Client: This site on a bacterial DUF3010 domain-containing protein mixes a partly greasy helix with loops carrying both acidic and basic side chains. How does an antibody Fv cover the one while satisfying the other?

The target is: MNICGIELKANQTILAVQIDGEYKDLKTKKITLEDDEKQESIRSYCNDLLVFLTQNDIEQVYIKKRAKKGNFAGGAVTFKMESLIQLNPKCTVDLVSAQAMGSFERKNSIEYPEALNKYQEQAYLTILTSK

The starting Fv is: VH: QVQLTESGPGLVAPSQSLSITCTVSGFSLTEADMHWVRQPPGKGLEWLVVITWKDNKYYNSALKSRLSISKDNSKSQVFLKMNSLQTDDTAMYYCARLRGDVYWGQGTTLTVSS VL: DIELTQSPATLSVTPGDSVSLSCRASQSIIIYLHWYQQKSHESPRLLIKYARFRISGIPSRFSGSGSGTDFTLSINSVETEDFGMYFCQQDLTYPYTFGGGTKLEIK

Folding the sequences together gives this model.
């Protein structure tokens, strides 16, 4: 089972991949939406996403859910990227609440893989929480 | 190491039913979709059916009324059943994993003859 | 159902020739097109996934291209072990479908 966890921050889609229960240290760890006000940039992001999902045989995507309102609301660009990910042709996409992720962290002692970068930890946690 | 092994009856008479078992090792059926594909002698490949890791089932449109699929995750086995066999059902029958790393069994021959 | 039409049905070539095999889909399958090789009495062998990604261990003389409805498998400088059947297959949507095949044979 090839699973991708995602954290959306600023204009970046942060990626962590697990294959058959193990973290896979891929070269591509981020996909950037360079300019969300330009159609060509949005199409390039969608193409990069499609290439990533297909090249790595991703079947399931988990995205860290963000608040839409309040002081800690997700940035507007992150919701554009979320929608573009949800429109992918074949992979199943589920949102994972920050509350569920926090609860999982409190109840479990987590050792992240050495090859996983710290900035990928939230993306990887979406996978662990959903198992 | 991954292995897919088909076993079936070999020879059956027309109008009878086919039952074939695929035995899997090297991965869990709770994390993979499993497919059946057949190939008549000297002809192309025909996709038959899938059972997904979540137990959803999707069928070849022309054969849907004659096919059923099930699995036993604890035994790592996938079962194909086909009813109302005719001579044109004579083929090599493969089980396969077609996503992620791709694996095919070596196939089992079914001959439908009186 | 998505129909895949392969052409030509047969290619007769001499080792060292370069060839292109065509697969056309009845509707867009984006890049959800895969290429298989099958030799006599063997199971199919995956060569190219998602139109253009060569499988590990497959020689670099094999390449794939295309998107949407038109796809091509290219073999630069055919070798004697390359003779056999080639099938395209789509997995964008169920039911999955295969093309009718192209036979690559020695001239």
């Amino acid at each position: 089972m090839n699973i991708c966890g995602i954290e959306l921050k600023a204009n970046q889609t942060i990626l962590a991949v697990q294959i058959d229960g193990e973290y896979k240290d891929l070269k591509t760890k981020k996909i950037t939406l360079e300019d969300d006000e330009k159609q060509e940039s949005i199409r390039s992001y969608c193409n990069d996403l499609l290439v990533f999902l297909t090249q790595n045989d991703i079947e399931q995507v988990y995205i860290k859910k963000r608040a839409k309102k309040g002081n800690f609301a997700g940035g507007a660009v992150t919701f554009k990227m979320e929608s573009l990910i949800q429109l992918n042709p074949k992979c199943t996409v589920d949102l994972v609440s920050a509350q569920a992720m926090g609860s999982f962290e409190r109840k479990n002692s987590i050792e992240y893989p050495e090859a996983l970068n710290k900035y990928q930890e939230q993306a990887y946690l979406t996978i662990l929480t959903s198992k | 190491q991954v292995q897919l092994t088909e076993s079936g009856p070999g020879l059956v008479a027309p109008s009878q039913s086919l039952s074939i078992t695929c035995t899997v090792s090297g991965f869990s059926l709770t994390e993979a979709d499993m497919h059946w594909v057949r190939q008549p002698p000297g002809k192309g490949l025909e996709w038959l059916v899938v059972i997904t890791w979540k137990d959803n089932k999707y069928y070849n449109s022309a054969l849907k009324s004659r096919l059923s699929i099930s699995k036993d995750n604890s035994k790592s086995q996938v079962f194909l059943k086909m009813n109302s066999l005719q001579t044109d059902d004579t083929a090599m029958y493969y089980c396969a994993r077609l996503r992620g790393d791709v694996y095919w069994g070596q196939g089992t021959t079914l001959t439908v003859s009186s | 159902d998505i129909e895949l039409t392969q052409s030509p049905a047969t290619l007769s070539v001499t080792p060292g020739d370069s060839v292109s095999l065509s697969c056309r889909a009845s509707q867009s399958i984006i890049i959800y097109l895969h290429w298989y090789q099958q030799k006599s009495h063997e199971s199919p062998r995956l060569l190219i996934k998602y139109a253009r990604f060569r499988i590990s261990g497959i020689p670099s003389r094999f390449s794939g291209s295309g998107s949407g409805t038109d796809f091509t498998l290219s073999i630069n400088s055919v070798e004697t072990e390359d003779f056999g059947m080639y099938f395209c297959q789509q997995d964008l949507t169920y039911p999955y479908t295969f093309g009718g095949g192209t036979k690559l044979e020695i001239k």

Consultant: The structures are computed, and every effect on binding is a judgment drawn from a prediction of the interface, with nothing measured. Numbering runs sequentially along each chain. HC and LC mark the antibody's heavy and light chains, and residues without either belong to the target.

At the start, LC I31, LC Y32, LC Y50 and LC F53 cover the helix around L50, T54 and Q55. Among the loops, LC K49 pairs with D57, LC D91 and LC Y96 hold K90, HC R99 reaches I58, and HC E31 and HC W53 rest against M1.

Client: What does LC K49V/L92I do?

Consultant: The predicted effect is strongly negative, and no reliable pose emerges. Framework residue LC K49 makes a salt bridge with D57 and a hydrogen bond to the Q55 backbone, and valine can make neither. LC L92, in CDR-L3, only grazes P89 and K90. The lost lysine is an obvious suspect, but either substitution could be responsible.

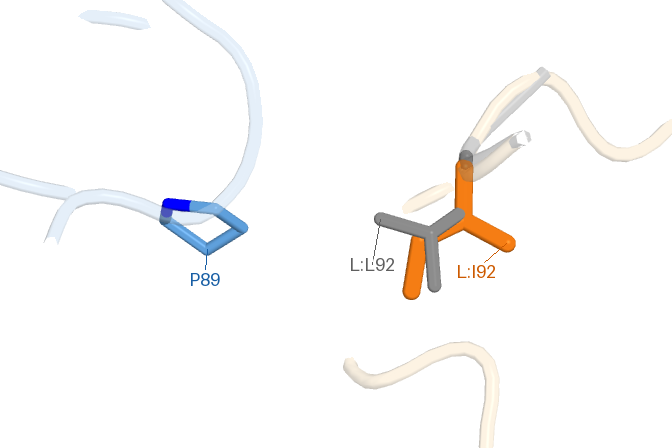
LC L92I is laid onto the earlier pose near target P89, with the old side chain gray, the new one orange and target residues blue. The close-ups each come from a single predicted structure, whose polar contacts are dashed; the discussion ignores those that don't recur across predictions.

Client: And HC G100P, in CDR-H3?

Consultant: Here the predicted effect is negative. Proline packs against D57, which glycine only brushed, but HC E31 loses its packing on M1 and HC R99 its packing on K90. A stiffer loop may cost more than the new contact returns.

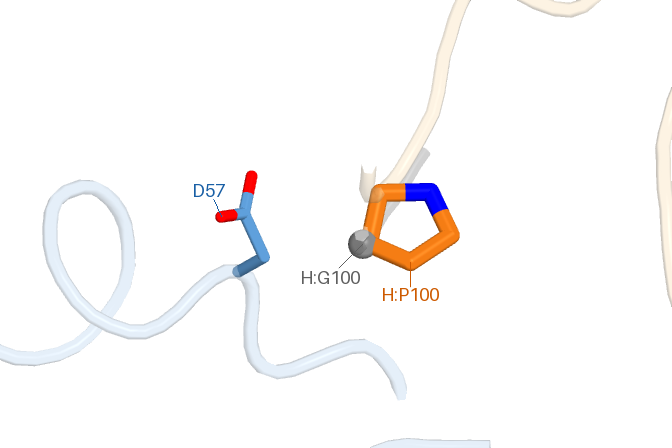
HC G100P is shown with target D57.

Client: What about HC R99K with LC L92V?

Consultant: The pair has a strongly negative predicted effect. Lysine keeps the charge and the packing on E59, but loses arginine's hydrogen bond to the I58 backbone and its packing on K90. LC V92 only skims K90, and HC E31 stops packing on M1. Arginine's longer, forked tip may matter, though the valine could share the blame.

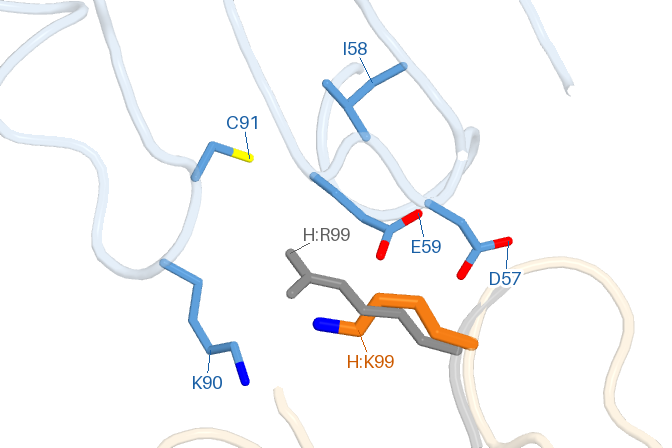
HC R99K is shown among target D57, I58, E59, K90 and C91.

Client: How does LC I31V fare, in CDR-L1?

Consultant: Its predicted effect is sharply negative, with no dependable pose. Isoleucine packs on L50 and T54 of the helix. Valine is just one carbon smaller, so I infer that this patch needs a close hydrophobic fit.

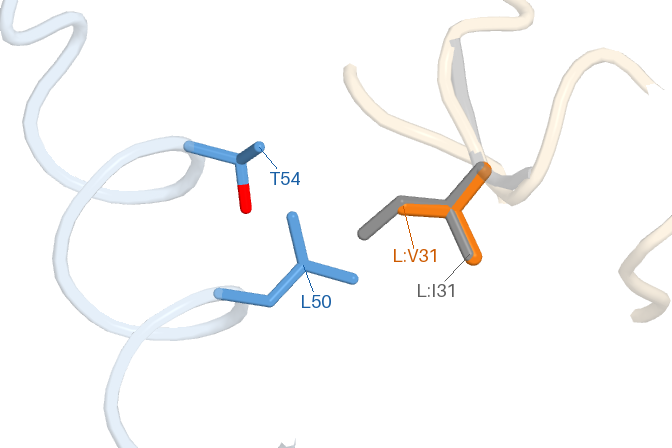
LC I31V is overlaid on the earlier pose beside target L50 and T54.

Client: Suppose we take HC R99Y with LC Y32N?

Consultant: The predicted effect is heavily negative, and the pose becomes uncertain. The ring of LC Y32 spans L50, T54, P89 and K90, a surface that small, polar asparagine is unlikely to cover. The design also gives up the arginine that bonds to I58, and the two losses cannot be separated.

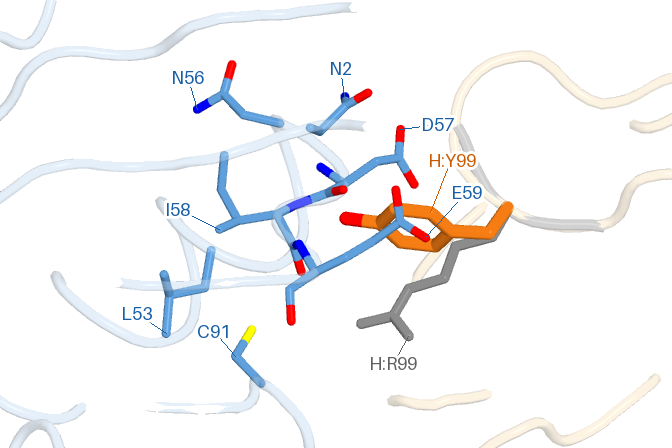
HC R99Y is overlaid on the earlier pose near target D57, I58 and E59.

Client: What happens with HC G100L and LC K49R?

Consultant: Together they have a strongly negative predicted effect, leaving no trustworthy pose. Both old residues lie by D57, the glycine loosely and the lysine in a salt bridge. Arginine preserves the charge, but either larger side chain might crowd that spot.

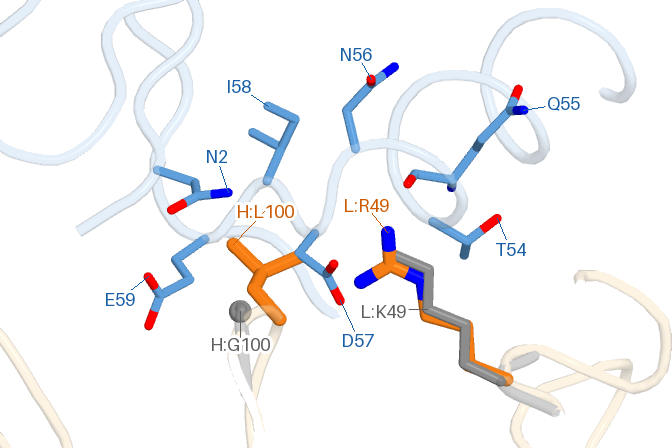
LC K49R and HC G100L are laid onto the earlier pose near target Q55, D57 and E59.

Client: And LC R52Q, in CDR-L2?

Consultant: The predicted effect is neutral. Arginine has only a glancing contact with V51, and glutamine makes no lasting one, so this position seems peripheral. The starting design remains the running best.

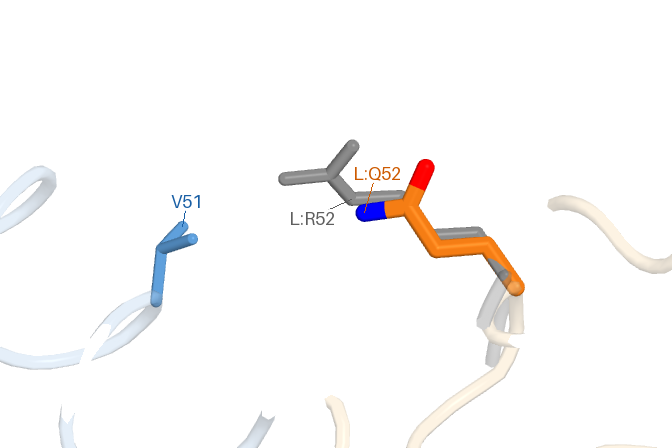
LC R52Q is shown with target V51.

Client: What of HC E31D, in CDR-H1?

Consultant: This design is also neutral in its predicted effect, and is not kept. Glutamate packs on M1, shares a backbone hydrogen bond with it and lies near the like-charged D20. Aspartate hardly reaches M1. Either that contact is worth little, or leaving D20 offsets its loss.

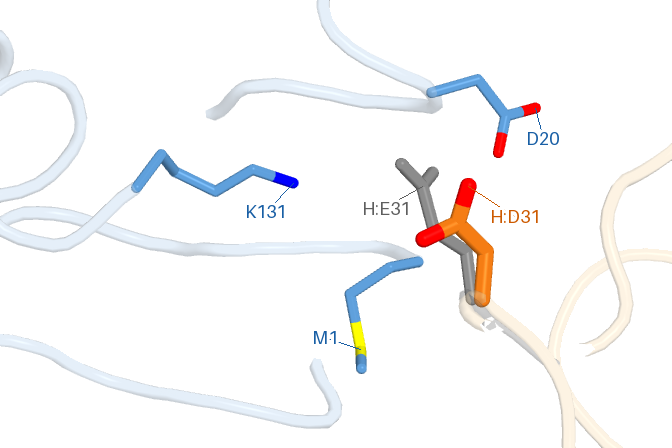
HC E31D is shown with target M1, D20 and K131.

Client: How about LC Y50H, in CDR-L2?

Consultant: A large negative effect is predicted, without a credible pose. Tyrosine packs on T54 and hydrogen bonds to D57. Histidine is shorter and more polar, and probably cannot do both jobs.

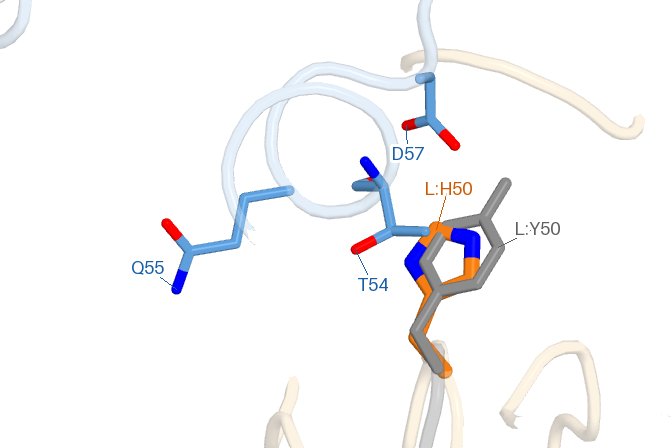
LC Y50H is shown near target T54, Q55 and D57.

Client: What does HC D101R do, in CDR-H3?

Consultant: The predicted effect is positive, making this the running best. Neither side chain holds a steady contact with the target. Elsewhere, LC K49 gains packing on D57, while HC E31 loses its packing on M1. The charge reversal may suit the acidic D57 and E59 from a distance, or reshape the loop, but the contacts don't settle it.

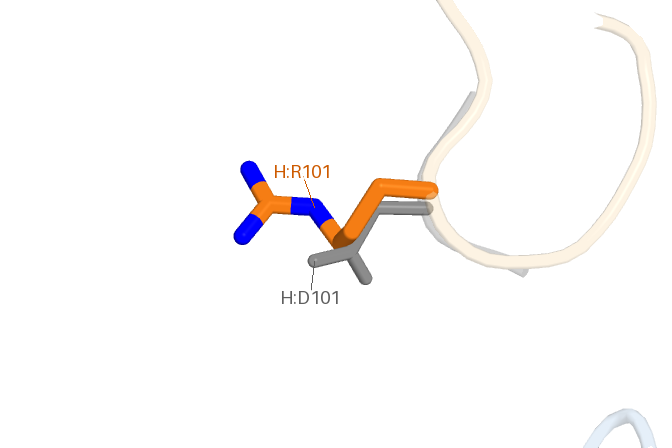
HC D101R is shown with no target residue near enough to draw.

Client: And HC G100P on that background?

Consultant: Now the predicted effect is neutral, so it is not adopted. Proline packs on N2 and E59, where glycine just grazed D57, and HC R99 loses its packing on K90. Since proline was unfavorable earlier, its effect appears to depend on the neighboring residue.

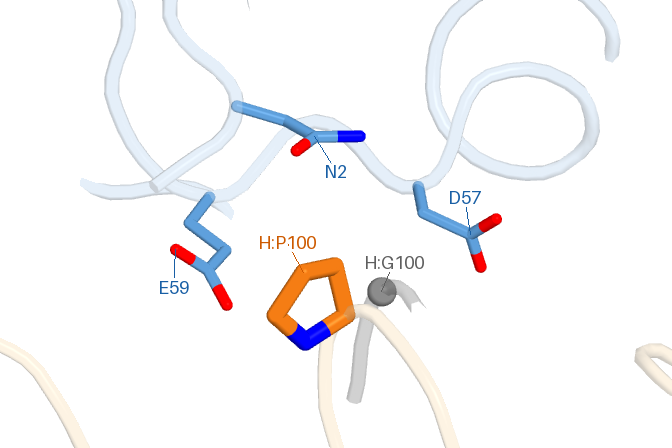
HC G100P is shown with target N2, D57 and E59.

Client: What if HC N56D/G100P go in together?

Consultant: The predicted effect is again neutral, and the running best stands. Position 56, in CDR-H2, makes no stable target contact as either residue. Proline makes the same trade as before, so the added acid seems to contribute little.

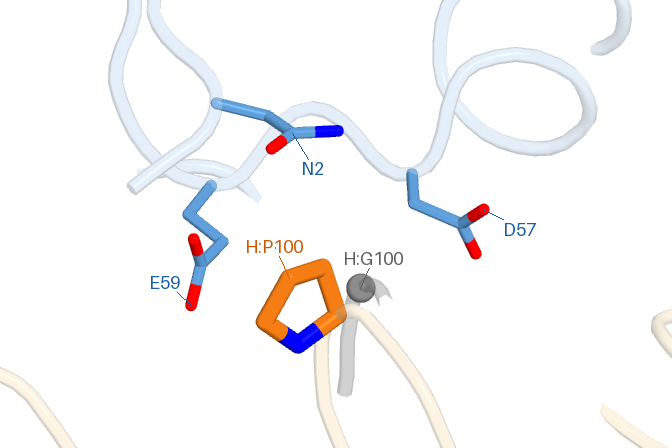
HC G100P from this pair is shown near target N2, D57 and E59.

Client: What about HC G100Q?

Consultant: That has a strongly negative predicted effect. Glutamine packs on N2 and hydrogen bonds to E59, but the pose shifts, and packing is lost between HC R99 and K90 and between LC K49 and D57. A long side chain here seems to gain its contacts by displacing others.

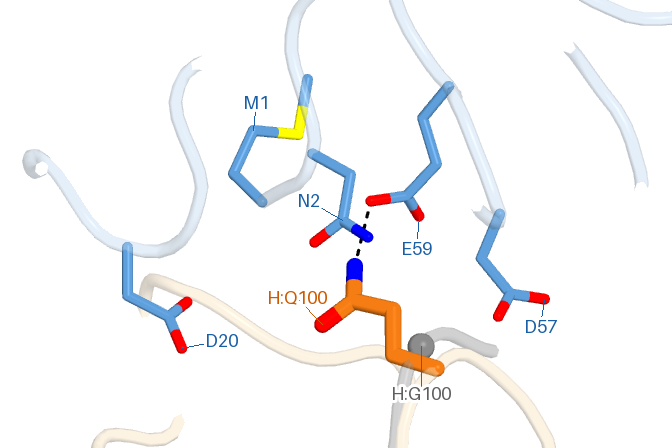
HC G100Q is shown among target M1, N2, D20, D57 and E59.

Client: And HC W53R/G100P?

Consultant: For this pair the predicted effect is positive, and it becomes the running best. In CDR-H2, a tryptophan resting on M1 gives way to an arginine that forms a salt bridge with E59. Proline packs on N2 and E59, HC R99 stops packing on E59 and K90, and HC E31 no longer sits close to D20. Proline alone was neutral on this background, which points to the new salt bridge, although the arginine may need the proline beside it.

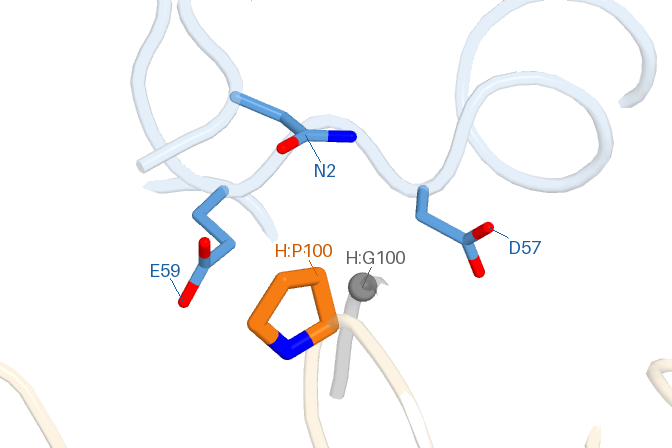
HC G100P from this design is shown with target N2, D57 and E59.

Client: How does LC D91Q/Y96L fare, in CDR-L3?

Consultant: The predicted effect is strongly negative, and no pose is convincing. Both original residues hydrogen bond to K90, LC D91 through the backbone. The pair removes a negative charge and a hydroxyl from around that lysine, and either loss might matter.

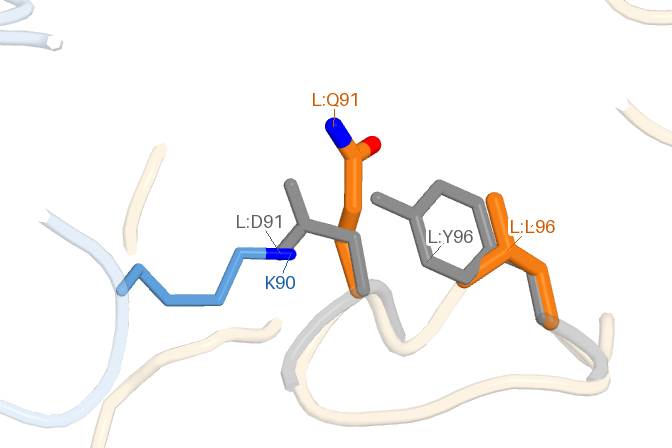
LC D91Q/Y96L is overlaid on the earlier pose at target K90.

Client: And LC L92D?

Consultant: It brings a large negative predicted effect, with the pose unresolved. Leucine only brushes P89 and K90, so the contacts explain little. Isoleucine and valine here also appeared in poor designs, though with other substitutions, so leucine's particular shape may support the loop.

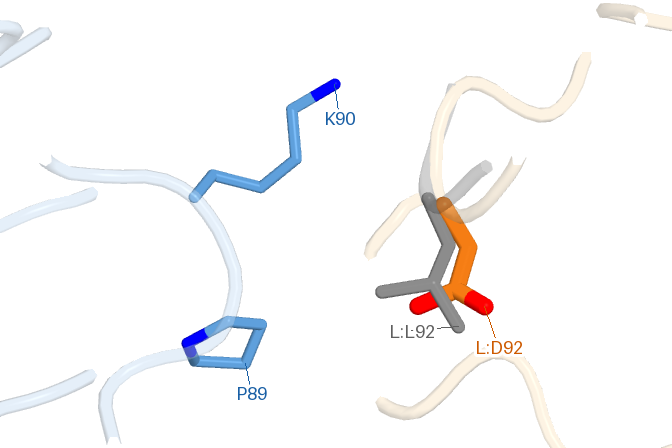
LC L92D is laid onto the earlier pose beside target P89 and K90.

Client: Which design is best overall?

Consultant: The one carrying HC W53R/G100P/D101R, with the light chain unchanged. Its interface is confidently modelled, and it is predicted to bind far better than the start.

Its sequence is: VH: QVQLTESGPGLVAPSQSLSITCTVSGFSLTEADMHWVRQPPGKGLEWLVVITRKDNKYYNSALKSRLSISKDNSKSQVFLKMNSLQTDDTAMYYCARLRPRVYWGQGTTLTVSS VL: DIELTQSPATLSVTPGDSVSLSCRASQSIIIYLHWYQQKSHESPRLLIKYARFRISGIPSRFSGSGSGTDFTLSINSVETEDFGMYFCQQDLTYPYTFGGGTKLEIK

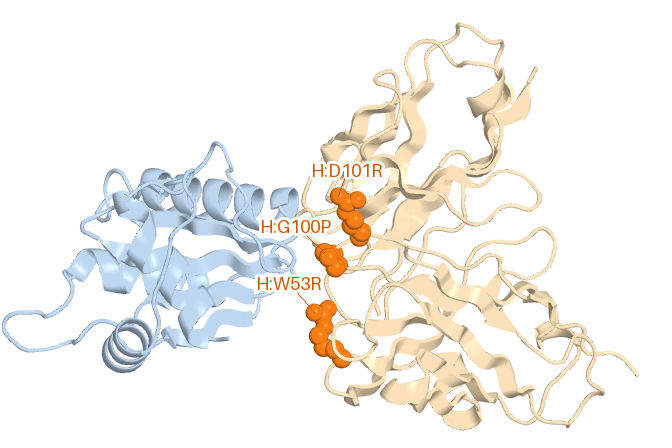
The whole final complex shows the target in pale blue, the binder in pale orange and the changed side chains as orange spheres.

Client: So what does this target want from a binder?

Consultant: The predictions favor close hydrophobic and aromatic cover of L50 and T54, from LC I31, LC Y32 and LC Y50. They favor positive partners for the acidic loop, with LC K49 at D57, HC R53 at E59 and HC R99 at the I58 backbone, plus arginine at HC 101, away from direct contact. K90 appears best served by the hydrogen bonds of LC D91 and LC Y96, with leucine kept at LC 92.

They argue against shrinking the side chains on the helix, putting an acid at LC 92, or placing a long side chain at HC 100, where glycine or, in the right setting, proline fits. At the edges, HC 31, HC 56 and LC 52 look tolerant of modest changes.